The binder was a nanobody, numbered here straight along its chain rather than by an antibody scheme. The target was a metal-binding protein from Haloferacaceae, and the stretch shown may be one domain of it.

Target sequence: MKKNELVHYHALLKQVSTDFVERGIVTREEFAEYEELGISPVALRASRDQHEEAVLLLSEILSVAAGREAEERASEEPTAGESPSTDEHALTTW

Starting nanobody sequence: DVQLQASGGGSVQAGGSLRLSCVASQNISIFRVVGWYRQVPGSQRERVALILGKVTFYAGSVEGRFTISRDNAKNSIYLQMNNLKPEDSAVYYCRALRGKFYWGQGTQVTVSS

Folding the sequences together gives this model.
């Protein structure tokens, strides 16, 4: 992947991760691991490999958060009409 | 490049314990993210346990029963599995992340009812 593409993904993933911290979906401790890299998406001197490391770390943090959300949703009772607004288009009962 | 070798799988009765080991060919301390994944045939690999820097994560299905650890001096990552259940049966893979993913070969865990 080219550096300019990695810079784009890095900026996007940082923005999503920051929003998830504010929402409590990503923990402050998890995000602190990203911050300890010291690699900003707008850093003029960061290399391609530094951006790639940041992208992969943020992706892992978000993957962990998504897994927690999926487990939390599965632990809620699944048999109620939890998704009536989507049934009219998807024809799924979930 | 780093090579990972997973071992310690086997067959046990429900309620039993196993300890998985993953030995790196080189310095494991350079990896901020190390972990264990498992896969049942026909399903995607699922994350079981992860060390992300100083933070640990466990899948809800294994929390309280499994413990991930690393020993940088031995270049090793461990997964202690207690109170095993039949649904824990899978091929287990260790993984390390730095710049790219490094995967160990699988080790089979089979838990009988």
């Amino acid at each position: 992947m080219k550096k300019n593409e990695l810079v784009h993904y890095h900026a996007l993933l940082k923005q999503v991760s920051t929003d998830f911290v504010e929402r409590g979906i990503v923990t402050r401790e998890e995000f602190a691991e990203y911050e300890e890299l010291g690699i900003s998406p707008v850093a003029l001197r960061a290399s391609r490999d530094q951006h790639e490391e940041a992208v992969l770390l943020l992706s892992e943090i978000l993957s962990v958060a998504a897994g927690r959300e999926a487990e939390e949703r599965a632990s809620e009772e699944p048999t109620a009409g939890e998704s009536p607004s989507t049934d009219e288009h998807a024809l799924t009962t979930w | 490049d780093v090579q990972l070798q997973a071992s310690g799988g086997g067959s046990v009765q429900a309620g039993g314990s196993l300890r998985l080991s993953c030995v790196a060919s080189q310095n494991i301390s350079i990896f901020r993210v190390v972990g264990w994944y498992r896969q049942v045939p026909g399903s995607q690999r699922e994350r079981v346990a992860l060390i992300l820097g100083k933070v640990t994560f466990y899948a809800g299905s294994v929390e309280g029963r499994f413990t991930i650890s690393r020993d940088n001096a031995k270049n090793s990552i461990y997964l202690q599995m207690n109170n095993l259940k039949p649904e824990d049966s899978a091929v287990y893979y260790c993984r390390a992340l730095r710049g790219k993913f490094y995967w160990g070969q699988g080790t089979q865990v089979t838990v009988s009812s």

The site lay on the target's helices and was strikingly acidic. Glutamates E29, E30, E33, E36, E53, E60 and E71 lined it, with greasy residues L37, L56, L57, I61 and V64 set among them. The starting nanobody met the acids with arginines: R32 in CDR1 paired with E33 and E36, R47 in the framework with E60, and R95 and R98 in CDR3 with E60 and E53. Between these charges, L50 and L52 in CDR2 and L97 in CDR3 supplied nonpolar contact, while the backbones of K54 and G60 hydrogen-bonded to E33 and E71.

Structures and rankings alike were computed by a model, and none of the effects described here has been confirmed at the bench. Each design below was compared with the incumbent, the best design at that point, and replaced it only if it ranked better.

## Design 1: L52P

In the middle of CDR2, the binder's L52 became proline. The design came out far behind the starting nanobody in the prediction, and the incumbent stayed. L52 had rested against the target's E33, L57 and I61, a mostly nonpolar patch that suits leucine. With proline, the model no longer settled on a binding arrangement it trusted, so there were no new contacts to read. Proline restricts the backbone and is smaller than leucine; either could plausibly have disturbed this central loop.

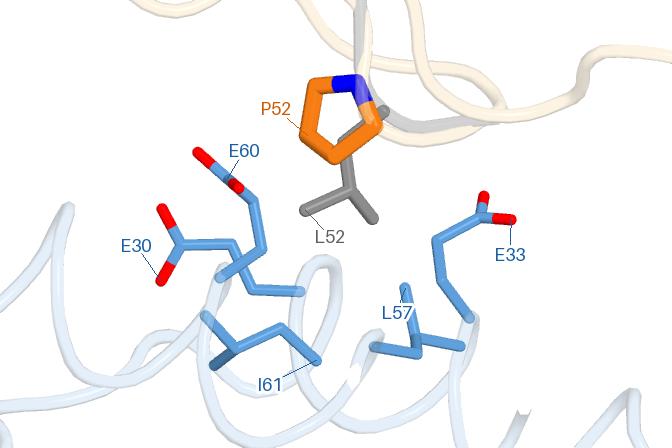
L52P, with the old side chain in gray, the new one in orange and target residues E30, E33, L57, E60 and I61 in blue, laid onto the earlier design's pose. These views use one predicted model apiece and draw its polar contacts as dashes; the text counts only contacts that most of the models share.

## Design 2: G53L

The next mutation gave the neighboring CDR2 glycine, G53, a leucine side chain. It ranked far worse, and the incumbent was kept. G53 had made only slight contact with the target's E33, so little direct interaction was at stake. Even so, the predicted placement lost its reliability. A likely reason is that leucine brought bulk, and a less flexible backbone, to a spot where glycine had neither.

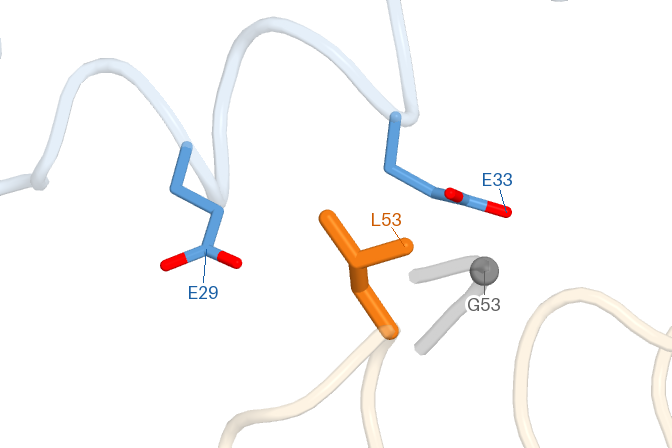
G53L, shown with target residues E29 and E33.

## Design 3: L97W

In CDR3, the binder's L97 was exchanged for tryptophan, a much larger aromatic residue. The design came out behind the incumbent, which remained in place. W97 still lay against the target's L56, just as leucine had. Around it, the binder's K54 gained a salt bridge with E36 and V55 moved against E33, but R32 lost its own salt bridge with E36 and R47 lost a hydrogen bond to the backbone of S63. The larger ring may have fitted the existing arrangement less well, since it added no partner of its own while contacts elsewhere shifted.

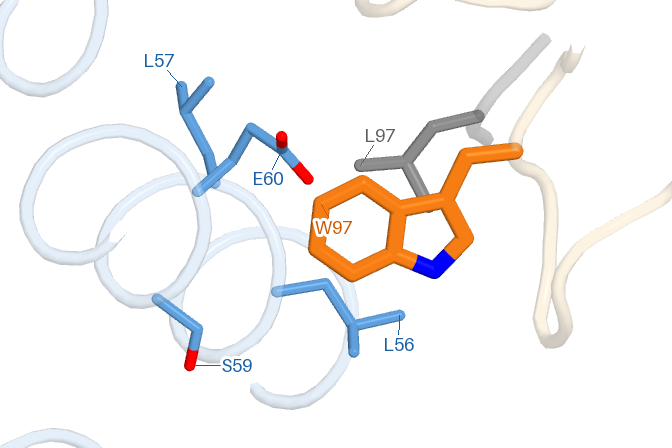
L97W, shown with target residues L56, L57, S59 and E60.

## Design 4: R32F

This mutation replaced R32 in CDR1 with phenylalanine. It fell far behind in the prediction, leaving the incumbent unchanged. R32 had done two jobs: its charge paired with the target's E33 and E36, and its long side chain lay along L37 and L57. Phenylalanine could in principle suit the leucines, but it has no charge to offer two glutamates. That loss probably mattered, though the model gave no dependable pose from which to check it.

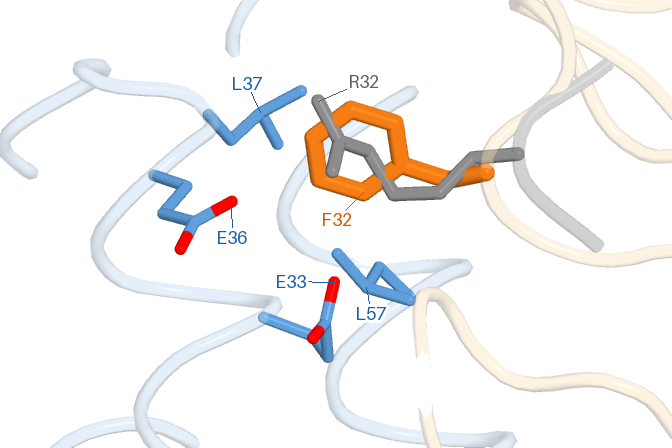
R32F, shown with target residues E33, E36, L37 and L57.

## Design 5: L50Q

L50, at the start of CDR2, was changed to glutamine. The design ranked far worse and was not carried forward. The leucine had rested against the target's E60, an acid that also took part in contacts with the binder's Y37, R47 and R95. Glutamine is similar in size but polar, so it seems a poorer fit for what was a nonpolar contact. The model's confidence in the binding mode collapsed, and no replacement contacts could be read.

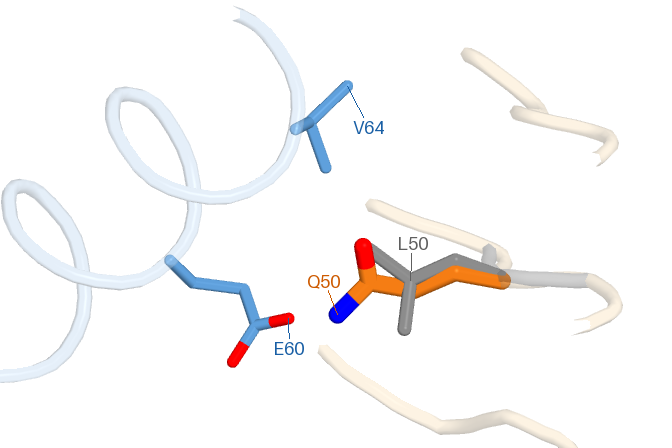
L50Q, shown with target residues E60 and V64, laid onto the earlier design's pose.

## Design 6: V55I

Farther along CDR2, V55 became isoleucine, which is larger by one carbon. The design finished level with the incumbent, and the starting nanobody was retained. I55 lay against the target's E29 and E30, as valine had. Nearby, the binder's K54 gained a salt bridge with E36, and F57 came to rest against E30. Those additions look favorable on paper, yet the ranking did not reflect them, and the contacts do not say why.

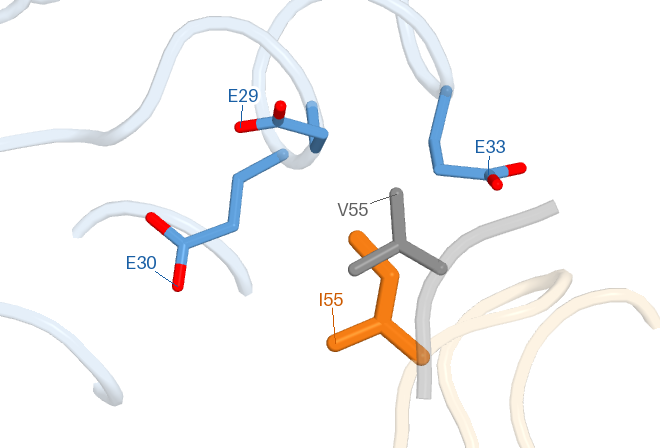
V55I, shown with target residues E29, E30 and E33.

## Design 7: G53D

The CDR2 glycine was altered again, this time to aspartate. The result was far worse than the incumbent, which stayed as it was. G53 sat close to the target's E33, and aspartate placed a negative charge near that glutamate. Repulsion is a reasonable suspicion, but the uncharged leucine had also fared badly here, so the loss of glycine itself may have been enough. Once more, the model found no binding arrangement it could support.

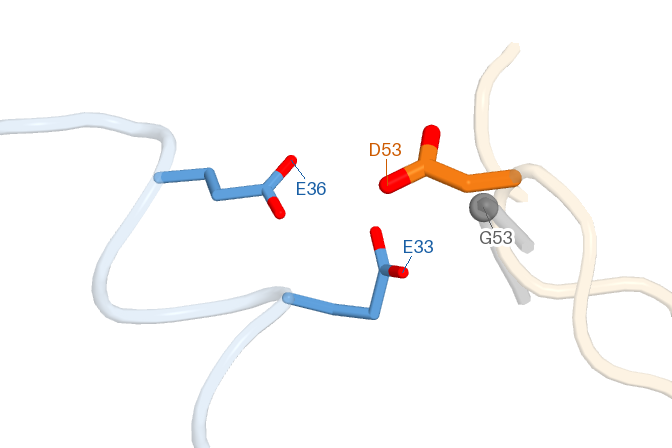
G53D, shown with target residues E33 and E36, laid onto the earlier design's pose.

## Design 8: L50Y

At L50, tyrosine was substituted for leucine. It came out far behind, and the incumbent held its position. The original side chain had made a compact nonpolar contact with the target's E60. Tyrosine is both bulkier and partly polar, and either property could have been unwelcome in this spot. As with glutamine, the predicted complex lost its credibility.

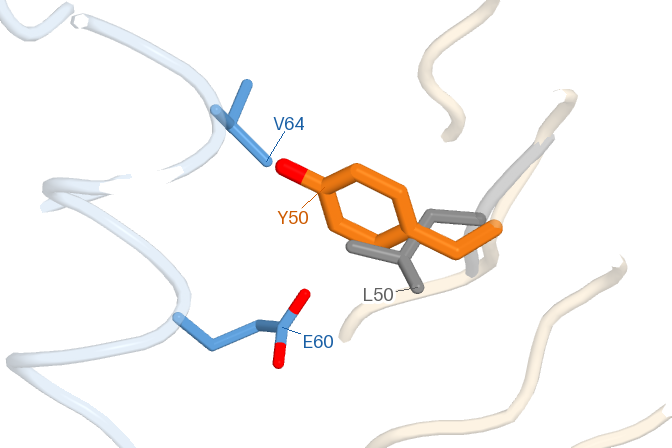
L50Y, shown with target residues E60 and V64, laid onto the earlier design's pose.

## Design 9: L97V/R98N

Two adjacent CDR3 residues changed together: L97 became valine and R98 became asparagine. The pair ranked worse than the incumbent and was set aside. V97 kept the contact with the target's L56, but N98 held no lasting contact, where R98 had formed a salt bridge with E53. The binder's K54 gained a salt bridge with E36, while R47 lost contact with V64 and the backbone of S63, and the backbone hydrogen bond from G60 to E71 disappeared. Loss of the positive charge facing E53 is a plausible contributor, but the two mutations were not separated.

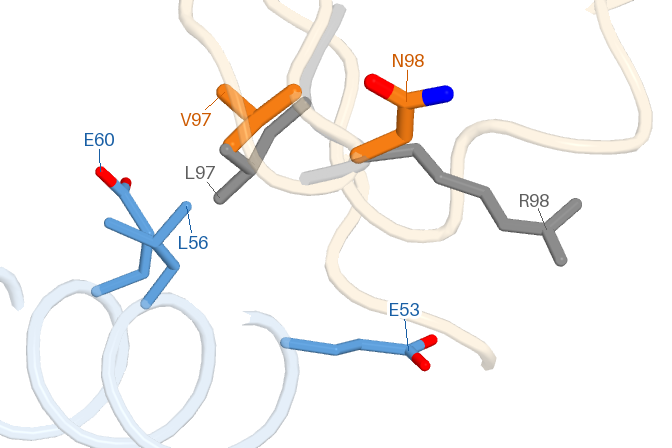
L97V/R98N, shown with target residues E53, L56 and E60.

## Design 10: L50F

L50 was next replaced by phenylalanine, which is aromatic like tyrosine but lacks its hydroxyl. The design came out behind, though less severely than the glutamine and tyrosine versions, and the incumbent remained. F50 kept contact with the target's E60 and added V64. At the same time, the binder's R47 lost its hydrogen bond to the backbone of S63. The extra nonpolar contact evidently did not compensate in the ranking; the ring's size may have been the difficulty.

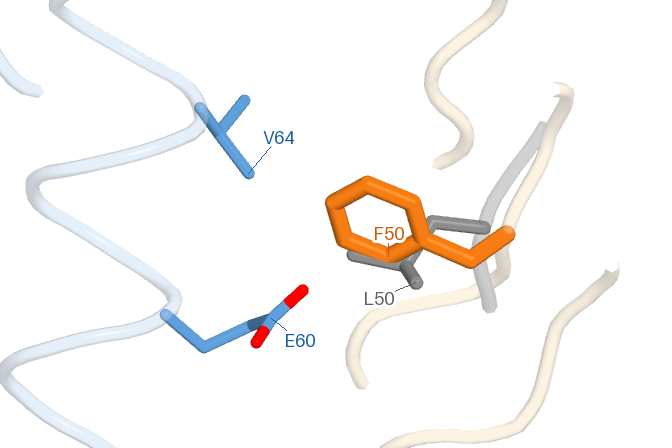
L50F, shown with target residues E60 and V64.

## Design 11: G99Q

In CDR3, G99 was changed to glutamine. This design ranked better than the starting nanobody and became the new incumbent. The glycine had only brushed the target's E52 and L56. Q99 touched a wider group, D49, E52, E53 and L56, though each contact was light. Beside it, the binder's L97 came to rest against E60 and R98 against E53. An uncharged polar side chain with some reach seems compatible with this acidic corner, and the broader contact may explain the gain.

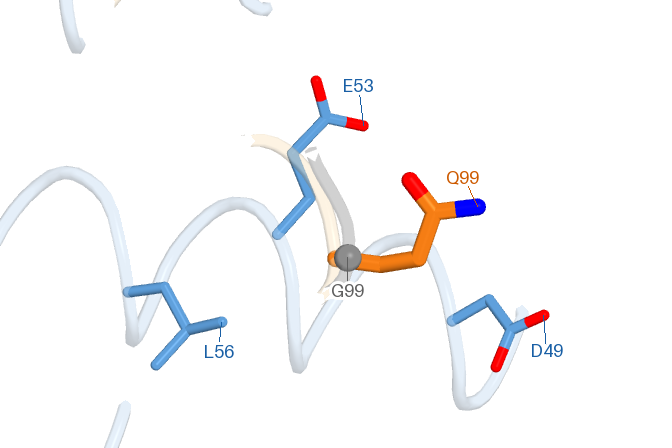
G99Q, shown with target residues D49, E53 and L56.

## Design 12: V55I with Q99 in place

V55I was introduced again, now alongside Q99. It came out ahead in the prediction, and I55 joined Q99 in the incumbent. The contact itself looked unchanged: isoleucine lay against the target's E29 and E30, just as valine had. The same mutation had made no difference in the starting nanobody, so its value may depend on its surroundings. The listed contacts do not show what made the difference.

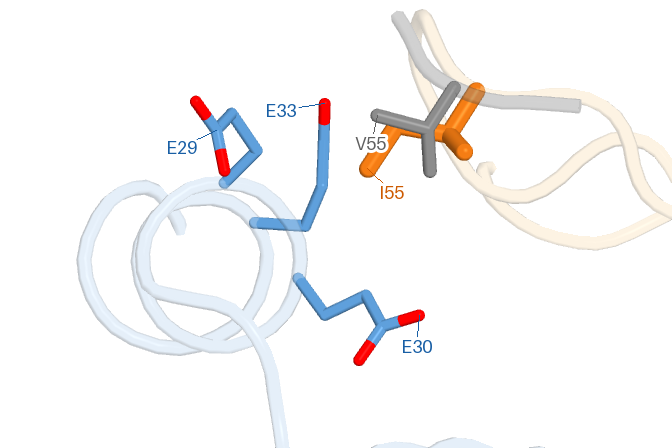
V55I, shown with target residues E29, E30 and E33.

## Design 13: G53D with Q99 and I55 in place

Aspartate was placed at G53 once more, in the updated binder. It again ranked far worse, so Q99 and I55 went forward without it. The glycine still sat lightly beside the target's E33, and the substitution again left the model without a trustworthy complex. The newer CDR2 and CDR3 residues had not made the position more tolerant. Added bulk and negative charge both remain possible causes.

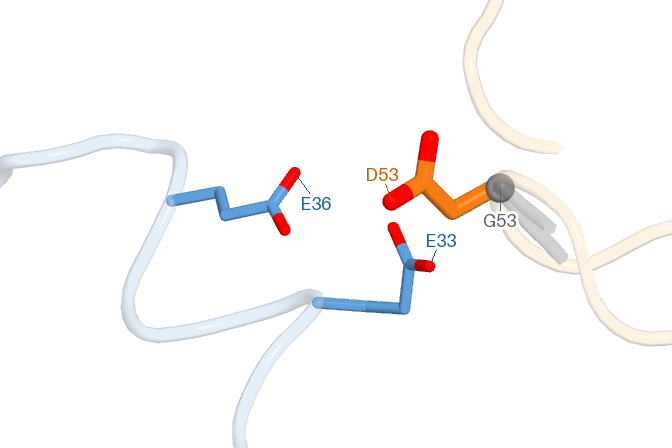
G53D, shown with target residues E33 and E36, laid onto the earlier design's pose.

## Design 14: K100L

Near the end of CDR3, K100 became leucine. The design fell far behind the incumbent, which was kept. K100 had made only passing contact with the target's L56, whereas L100 rested firmly against it, a natural nonpolar match. The cost appeared next door: the binder's R98 lost both its salt bridge and its other contact with E53, and F101 came away from L56. Giving up a positive charge on a binder facing so many acids may also have hurt.

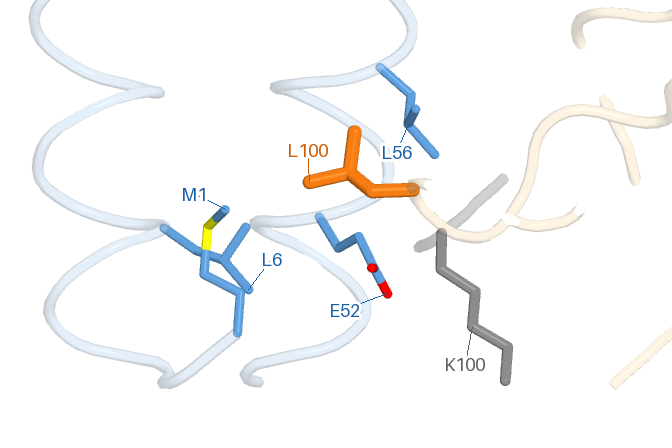
K100L, shown with target residues M1, L6, E52 and L56, with the old binder laid onto the new pose.

## Design 15: F57V/F101I

Two phenylalanines were replaced together: F57 in CDR2 by valine and F101 in CDR3 by isoleucine. The pair ranked better, and both mutations entered the incumbent. V57 kept contact with the target's V64 but left E30, while I101 no longer held the contact that F101 had made with L56. Meanwhile, the binder's Q99 settled against D49 and E53. Smaller side chains may have let neighboring residues fit more closely, but neither mutation was tried alone, so the gain belongs to the pair.

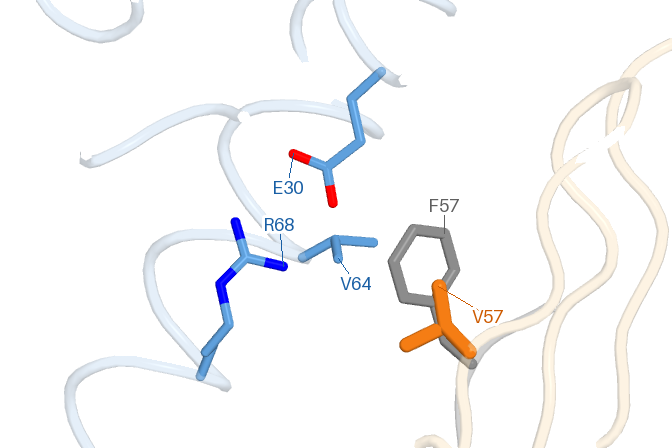
F57V, shown with target residues E30, V64 and R68.

## Design 16: L97W in the updated binder

Tryptophan was tried again at L97, now with Q99, I55, V57 and I101 present. It came out far behind, and the incumbent was unchanged. W97 itself gained contacts, reaching the target's L56, L57 and E60 and hydrogen-bonding to E60. Yet the binder's R32 gave up its salt bridges with E33 and E36 for one with E53, and Q99 lost D49. The bulky ring may have displaced a better arrangement of charges around it.

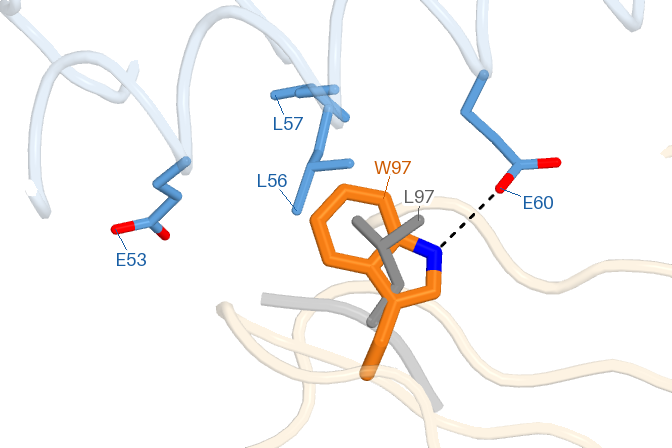
L97W, shown with target residues E53, L56, L57 and E60.

## The final design and what the site favors

The best design overall was the one carrying V55I, F57V, G99Q and F101I, and it ranked far better than the starting nanobody.

Final nanobody sequence: DVQLQASGGGSVQAGGSLRLSCVASQNISIFRVVGWYRQVPGSQRERVALILGKITVYAGSVEGRFTISRDNAKNSIYLQMNNLKPEDSAVYYCRALRQKIYWGQGTQVTVSS

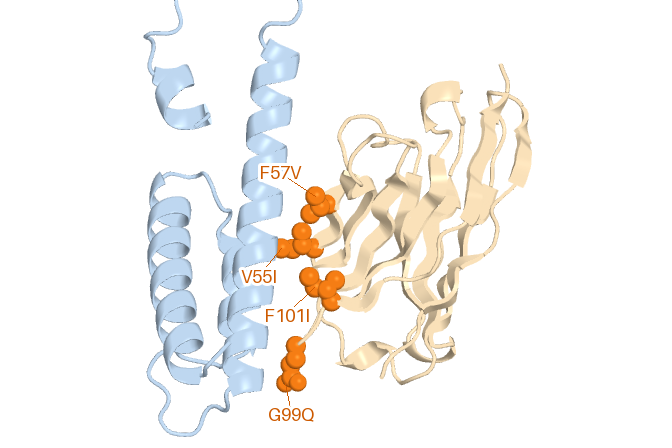
The whole final complex, with the target in pale blue, the binder in pale orange and the side chains that differ from the start as orange spheres.

The predictions favor a binder that answers this target's glutamates with positive charge and fills the gaps between them with modest nonpolar side chains. In the final model, R32 paired with E33 and E36, R95 with E60, R98 with E53 and K54 with E36. R32 should stay, since phenylalanine there was far worse. R98 also looks worth keeping, though its replacement was tested only together with L97V. K100 made little direct contact, yet leucine in its place ranked far worse.

In CDR2, leucine is the safest choice at position 50: glutamine, tyrosine and phenylalanine all lost ground. L52 suits the patch formed by E33, L57 and I61, and proline should be avoided there. G53 is best left as glycine, because both leucine and aspartate failed badly in the ranking. Isoleucine at 55 is reasonable, but its benefit appeared only once Q99 was present.

In CDR3, leucine at 97 is preferred to tryptophan, which ranked worse in both settings despite its additional contacts in the second. Glutamine at 99 has the clearest support of any change, having ranked better on its own beside D49 and E53. Valine at 57 and isoleucine at 101 are favored as a pair, with their separate effects unknown. The broader caution is to judge a new contact by what its neighbors lose: several designs gained one at the mutated position and still came out behind.